# Reshaping a minibinder for a bacterial CoA-binding protein

The target is a bacterial CoA-binding protein.

Target sequence: MDTGNLTQSELIKIIRESRSIAVVGLSANPNRDSFLVAAYLQRVGYRIIPVNPFVAEVLGEKAYPTLKEIPPNIPIDIVDVFRRSEEVPQIVQEAVSLKNPPRLIWLQLGADNKEAAEYSRNNGIPLVMHACLRVEHARLMKGEQLE

Starting binder: LRELESDNSPDGLGNAASILADPEKRKSPANQAILRNLERYIEENPDRLERFLSELQQEPEEVQQEFEQMFQGNLAVFRRYAREVIREERRRRQ

Here is the predicted structure of the unmutated complex.
Amino acid sequence: MDTGNLTQSELIKIIRESRSIAVVGLSANPNRDSFLVAAYLQRVGYRIIPVNPFVAEVLGEKAYPTLKEIPPNIPIDIVDVFRRSEEVPQIVQEAVSLKNPPRLIWLQLGADNKEAAEYSRNNGIPLVMHACLRVEHARLMKGEQLE
Amino acid sequence: LRELESDNSPDGLGNAASILADPEKRKSPANQAILRNLERYIEENPDRLERFLSELQQEPEEVQQEFEQMFQGNLAVFRRYAREVIREERRRRQ
């Protein structure tokens, strides 16, 4: 897992405080990793905002074709990316350019992009890659569930 | 956990292709919006789409059949539509 300069305690704070996750590349197919991860995150209490131009909704939530088309009054705390590495720079640039940028960008396995990670971090947005948000949420929040 | 990396996966394009192929589906405003998104995607990615369609025709029959299933039997409709959008976009840019 590559967190750049983000500490584990800072990561835990962002994950604990976040309420909404925009999932870029969220498939409507329940056999896909993007669906399974998003379903987990929804089940543990996050609002999921699907980003996929080719579906109308996923997990009972309206889908938007791009991050910029999400209404500005809908907060985006985390951007979780399931896209090919070659498409990632565009998505990261879009996320950084939002009127209300996310607190964290997460590149799922297979979406790693070192240049995009440097771009995001240089623009003040922490970025995690080489990891699955579902796996790390379950690991990091293990003791927190009893509150 | 590593089945797909992209929101432009064949099953998303397959959904869009099924809308192209079915006049009843095209009556829905949500589906009309999906078709506008498809047109934009093709216009923004013409070389990638042409490479995908060309490389797919070079693949073994088993691979071609997998994509045909993901496209719900509408791969020919999709190929024709994508080529027309690319052709129109390139004409506009000249």

Every structure and binding outcome here is computed, not measured.

## 1. L4A+D7V

Would L4A+D7V be a gain or a loss for binding?

Result: Neither; predicted binding is about the same, so the starting design stays.

Binder D7, in helix 1, rests against target G25 and R83, close to the like-charged E87. Valine removes that likely repulsion and meets target F82 instead, perhaps an even trade. In the binder's opening loop, A4 gives up only a glancing contact with target R32.

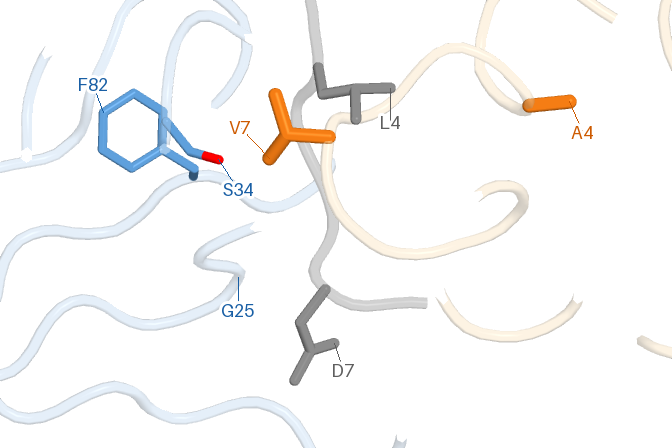
D7V and L4A near target G25, S34 and F82, with the old binder overlaid on the new pose (old side chains gray, new orange, target blue). Here and below, any dashes link polar atoms that lie close in one sampled model; only those that persist from model to model count as bonds in the text.

## 2. I34G+L38K+Y41M

Does I34G+L38K+Y41M make a better or a worse binder?

Result: A far worse one, the prediction says.

All three original helix 3 residues press against target F54, and I34 also reaches target V55. The mutant cannot be placed reliably. Removing one side chain, charging another and losing a ring plausibly dismantles a hydrophobic cradle.

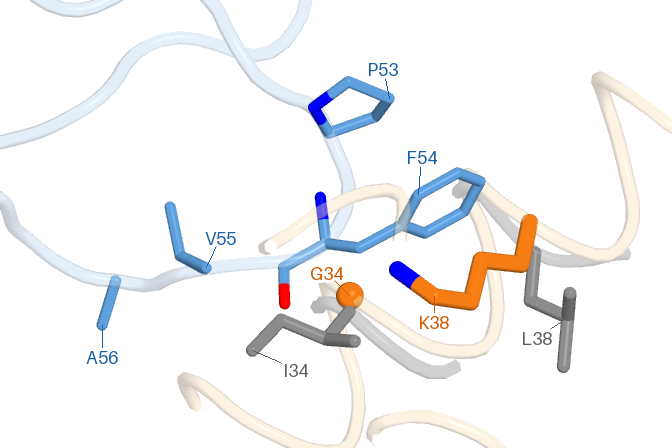
I34G and L38K, overlaid on the earlier pose, beside target P53, F54, V55 and A56.

## 3. D11V+N15D

Any binding benefit from D11V+N15D?

Result: None. It's a large predicted liability.

In helix 1, binder D11 hydrogen-bonds to target S27 and forms a salt bridge with target R32, while binder N15 hydrogen-bonds to the backbone of target F54. No dependable pose emerges, but valine can make neither of D11's bonds, and aspartate lacks asparagine's hydrogen-bond donor.

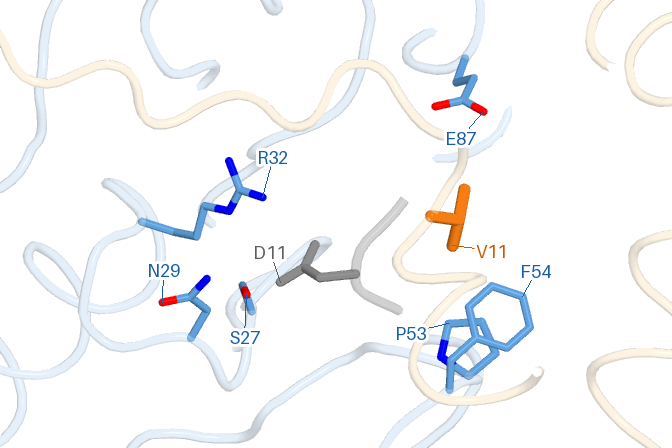
D11V, overlaid on the earlier pose, near target S27, N29 and R32.

## 4. E5F+S9Q

True or false: E5F+S9Q would boost affinity.

Result: True, predicted affinity rises, and this becomes the best design so far.

Binder loop residue 5 goes from grazing target F82 to grazing target R84. In helix 1, Q9 just reaches target E87, where serine had no lasting contact. Such light contacts explain little, but the pose also shifts, which may matter more. Both mutations carry forward.

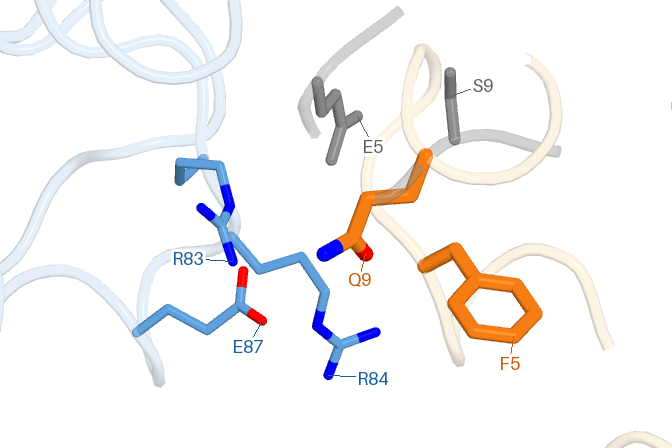
E5F and S9Q near target R83, R84 and E87, with the old binder overlaid on the new pose.

## 5. E3D+L38P+M70L

Is E3D+L38P+M70L a gain or a loss for binding?

Result: A large predicted loss.

Binder E3 (loop) and M70 (helix 5) only brush target R84 and R32, respectively, whereas L38 sits against target F54. Proline could disrupt both that contact and helix 3, making it the natural suspect, though it is not tested alone and the mutant's pose is uncertain.

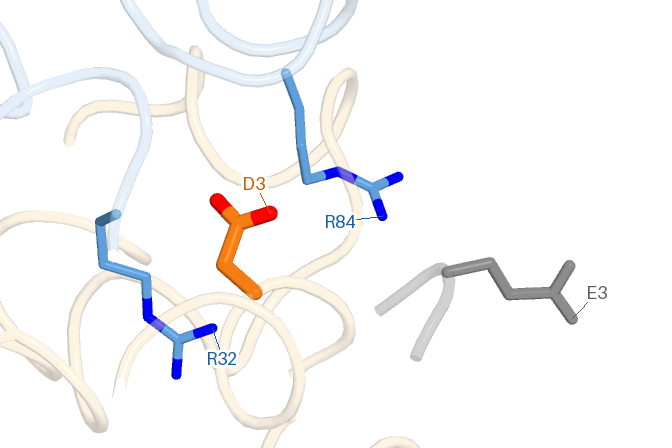
E3D, overlaid on the earlier pose, with target R32 and R84.

## 6. D7K+R48E

Is the binder better or worse with D7K+R48E?

Result: Worse, as modelled.

Binder R48, in helix 4, forms a salt bridge with target E87 despite the nearby positive target R84. Glutamate holds on to neither. Binder K7 gains a backbone hydrogen bond to target R32, but the pose shifts: binder S6 leaves target R83, and binder N8 trades target G25 and S27 for F82.

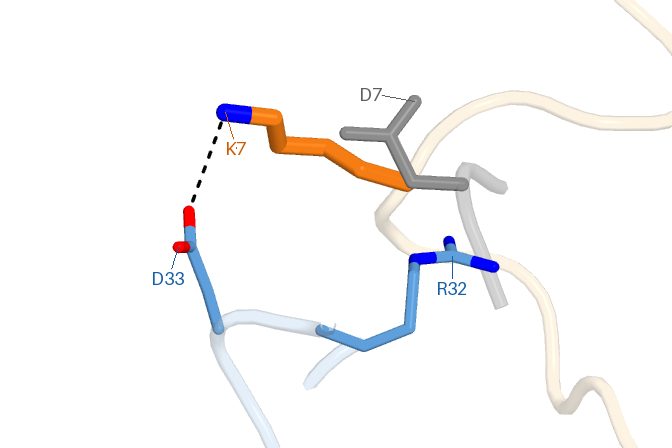
D7K beside target R32 and D33.

## 7. E3D+D7S+L13F

Does binding benefit from E3D+D7S+L13F?

Result: No, it is predicted to suffer.

In helix 1, F13 lies against target F54 just as leucine did. Binder D3 still skims target R84, and position 7 moves its faint contact from target R32 to R84. The clearest loss is indirect, between binder S6 and target R83, and cannot be pinned on one mutation.

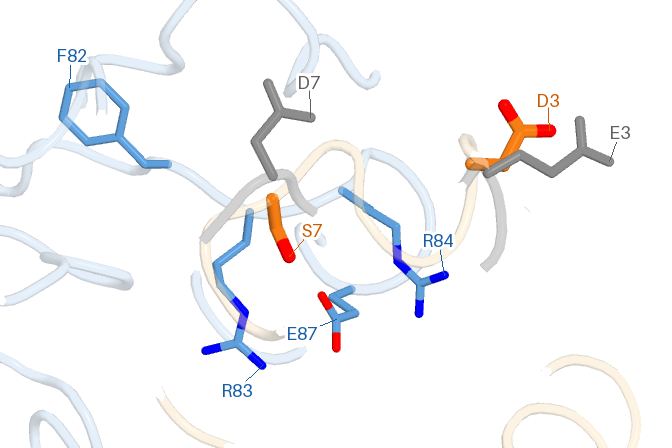
D7S and E3D near target F82, R83, R84 and E87.

## 8. N8W+N15V

True or false: N8W+N15V would raise affinity.

Result: False; predicted affinity falls sharply.

In helix 1, binder N8 hydrogen-bonds to target S34 and the backbone of target G25. Tryptophan spreads across target G25, S27, N52, P53, F54 and R83 but makes neither bond. Binder V15 also loses the hydrogen bond to target F54's backbone. Broader contact apparently fails to replace these polar links.

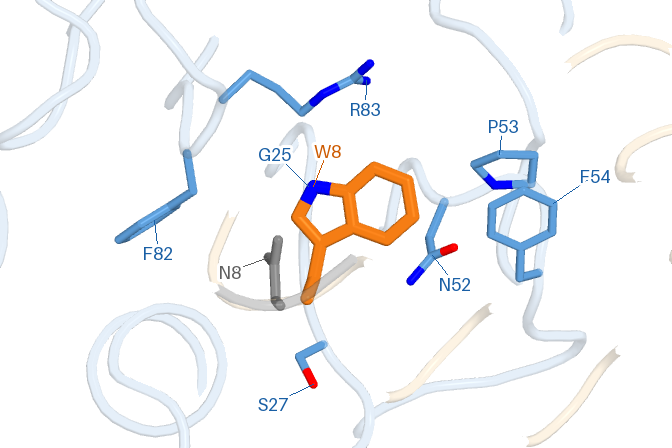
N8W among target G25, S27, N52, P53, F54, F82 and R83.

## 9. S6N+M70F

Would binding gain or lose from S6N+M70F?

Result: It is predicted to lose.

Binder loop residue 6 moves from target R83 to R84, while F70, like methionine, hardly reaches target R32. Binder N8 slips from target S27 to F82, and binder D11 gains packing against target R32. The rearrangement around the start of helix 1 may be the cost.

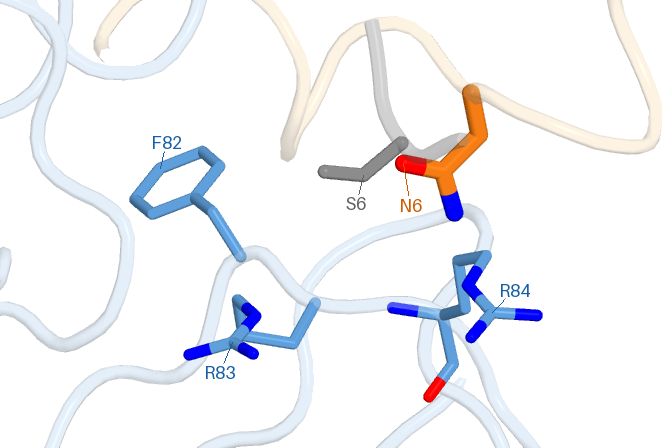
S6N beside target F82, R83 and R84.

## 10. L4E+G12A+R40H

Does L4E+G12A+R40H give a better or a worse binder?

Result: A much worse binder, by prediction.

In helix 1, A12 presses on target F54, which glycine only grazed. Binder E4 loses a faint contact with target R84, H40 in helix 3 loses those with target P65 and E69, and S6 leaves target R83. Alanine's methyl may crowd the target's ring, though the other mutations could share the blame.

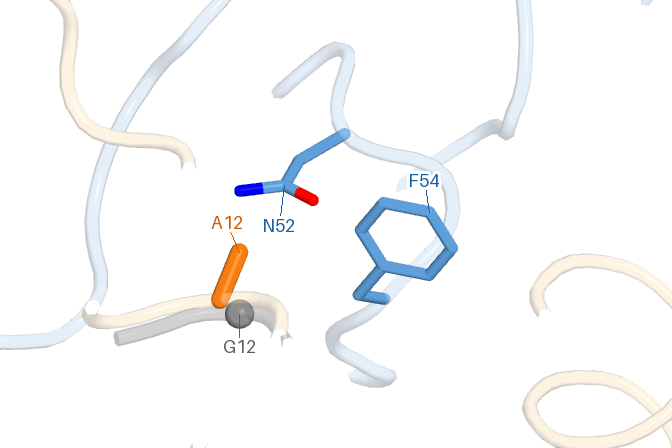
G12A beside target N52 and F54.

## 11. R40Q+Y41L

Any benefit to binding from R40Q+Y41L?

Result: None; it's a predicted liability.

Binder Q40 gives up arginine's light touch on target P65 and E69. Binder L41 still meets target F54, but without an aromatic ring. Leucine may fit less well, or the lost attraction to target E69 may matter.

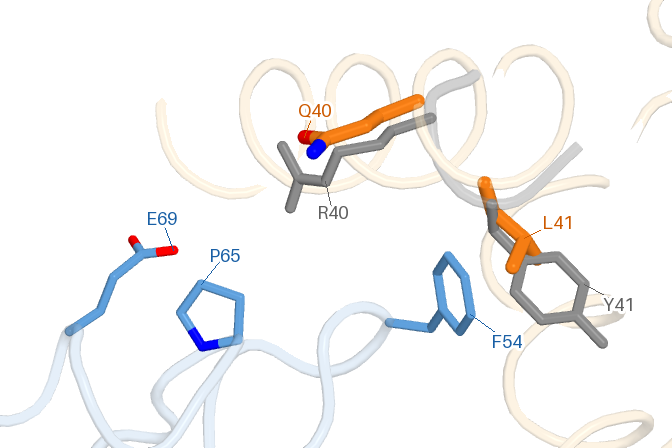
Y41L and R40Q near target F54, P65 and E69.

## 12. S6D+G12K+L13I

True or false: S6D+G12K+L13I would strengthen binding.

Result: False; computed binding weakens greatly.

Before mutation, binder S6 rests on target R83, while G12 grazes target F54 and L13 lies against it. The mutant has no trustworthy pose. One possibility is that a long, charged lysine cannot fit where glycine sat.

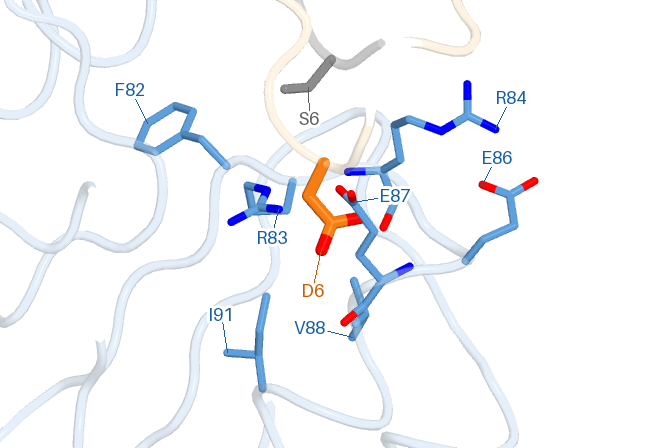
S6D, overlaid on the earlier pose, near target F82, R83, R84 and E87.

## 13. P10V+Y41F+F67Y

Would P10V+Y41F+F67Y be a gain or a loss?

Result: A large predicted gain, and all three mutations join the best design so far.

Binder F41 keeps a ring against target F54 while shedding tyrosine's hydroxyl, which may suit this nonpolar spot. Positions 10 (helix 1) and 67 (helix 5) have no stable target contact before or after, so any effect is probably indirect.

Elsewhere, binder D7 gains a salt bridge with target R32, and Q9 a hydrogen bond to target E87. These may outweigh S6 leaving target R83 and N8 losing its bond to target G25. No single mutation can take the credit.

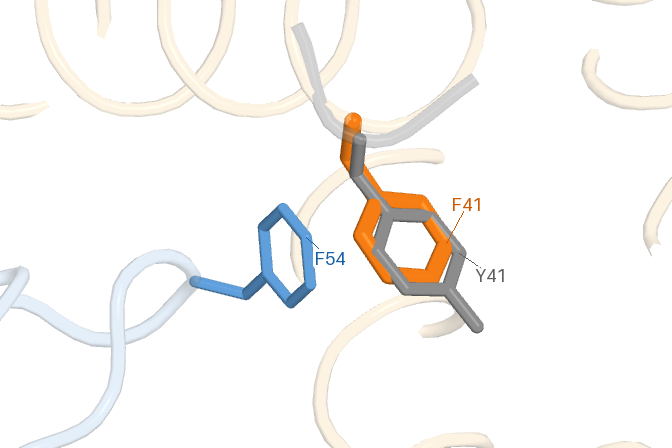
Y41F beside target F54.

## 14. F5Y+Q9T+G12A

Does F5Y+Q9T+G12A leave the binder better or worse?

Result: Far worse, in the prediction.

Binder T9, shorter than glutamine, loses the hydrogen bond to target E87, and binder R48 loses its salt bridge there too. Binder A12 again presses on target F54, while Y5 still just skims target R84. New contacts elsewhere, including binder N15 against target V55, apparently do not compensate.

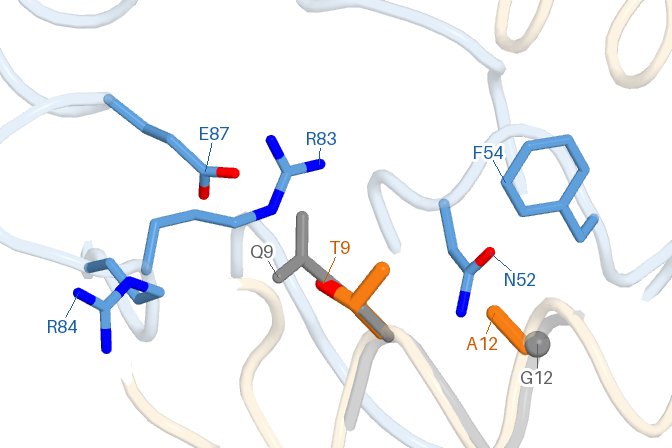
Q9T and G12A with target N52, F54, R83, R84 and E87.

## 15. N8D+G12A+N37Q

Is there a binding benefit from N8D+G12A+N37Q?

Result: No, a heavy penalty is predicted.

Binder D8 keeps its hydrogen bond to target S34 and adds contact with target R32. In helix 3, Q37 touches target P53 and P65 but loses asparagine's bond to the P53 backbone. Binder A12 meets target F54 once more, strengthening the suspicion of crowding without proving it.

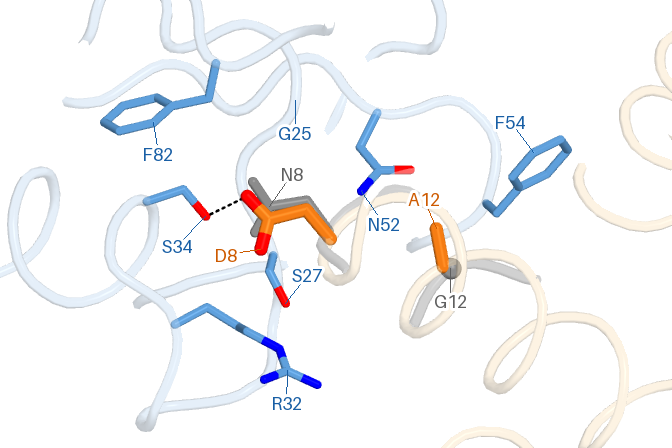
N8D and G12A near target S27, R32, S34 and F54.

## 16. R2Y+D7E+N15Q

True or false: R2Y+D7E+N15Q would increase affinity.

Result: False; expected affinity goes down.

Binder loop residue Y2 gains a backbone hydrogen bond to target R84, and E7 preserves the salt bridge with target R32. Binder Q15, however, loses the bond to target F54's backbone. Its extra methylene may put the amide out of position.

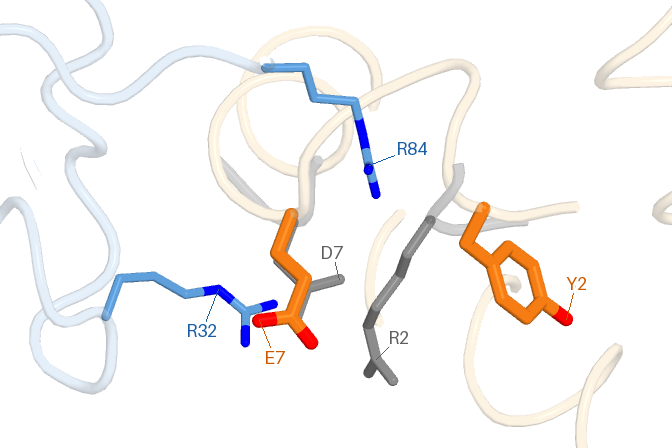
D7E and R2Y with target R32 and R84.

## What this target wants

The best design overall is mutant 13, carrying E5F+S9Q+P10V+Y41F+F67Y. It is predicted to bind far better than the start, with a confidently modelled interface.

Final binder: LRELFSDNQVDGLGNAASILADPEKRKSPANQAILRNLERFIEENPDRLERFLSELQQEPEEVQQEYEQMFQGNLAVFRRYAREVIREERRRRQ

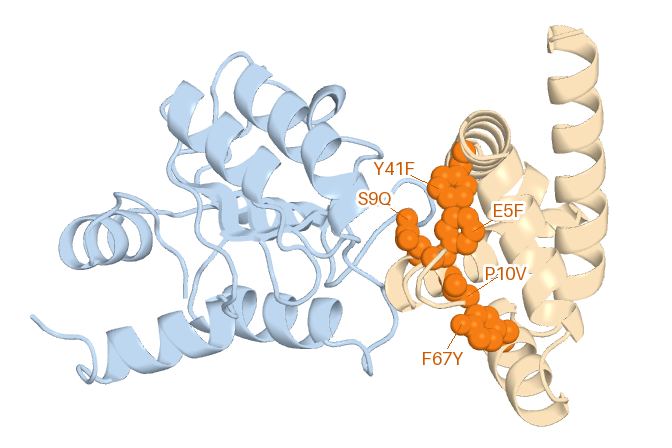
The final complex, with the target pale blue, the binder pale orange and side chains changed from the start as orange spheres.

The predictions favor a hydrophobic cradle around target F54, built from binder L13, I34, L38 and an aromatic F41, with tiny G12 alongside. Short amides at binder N15 and N37 hydrogen-bond to the backbone of target F54 and P53.

They also favor a polar network. The binder's acidic D7 and D11 pair with target R32, while N8 and D11 hydrogen-bond to target S34 and S27. Its long Q9 and positive R48 engage target E87, and E3 and L4 make backbone hydrogen bonds to target R84.

Since mutations always come in groups, the warnings are inferences. The predictions disfavor enlarging binder G12, replacing N15, putting charge or proline at L38, swapping N8 or D11 for hydrophobic residues, and abandoning target E87. A side chain that touches more of the target does not necessarily improve predicted binding.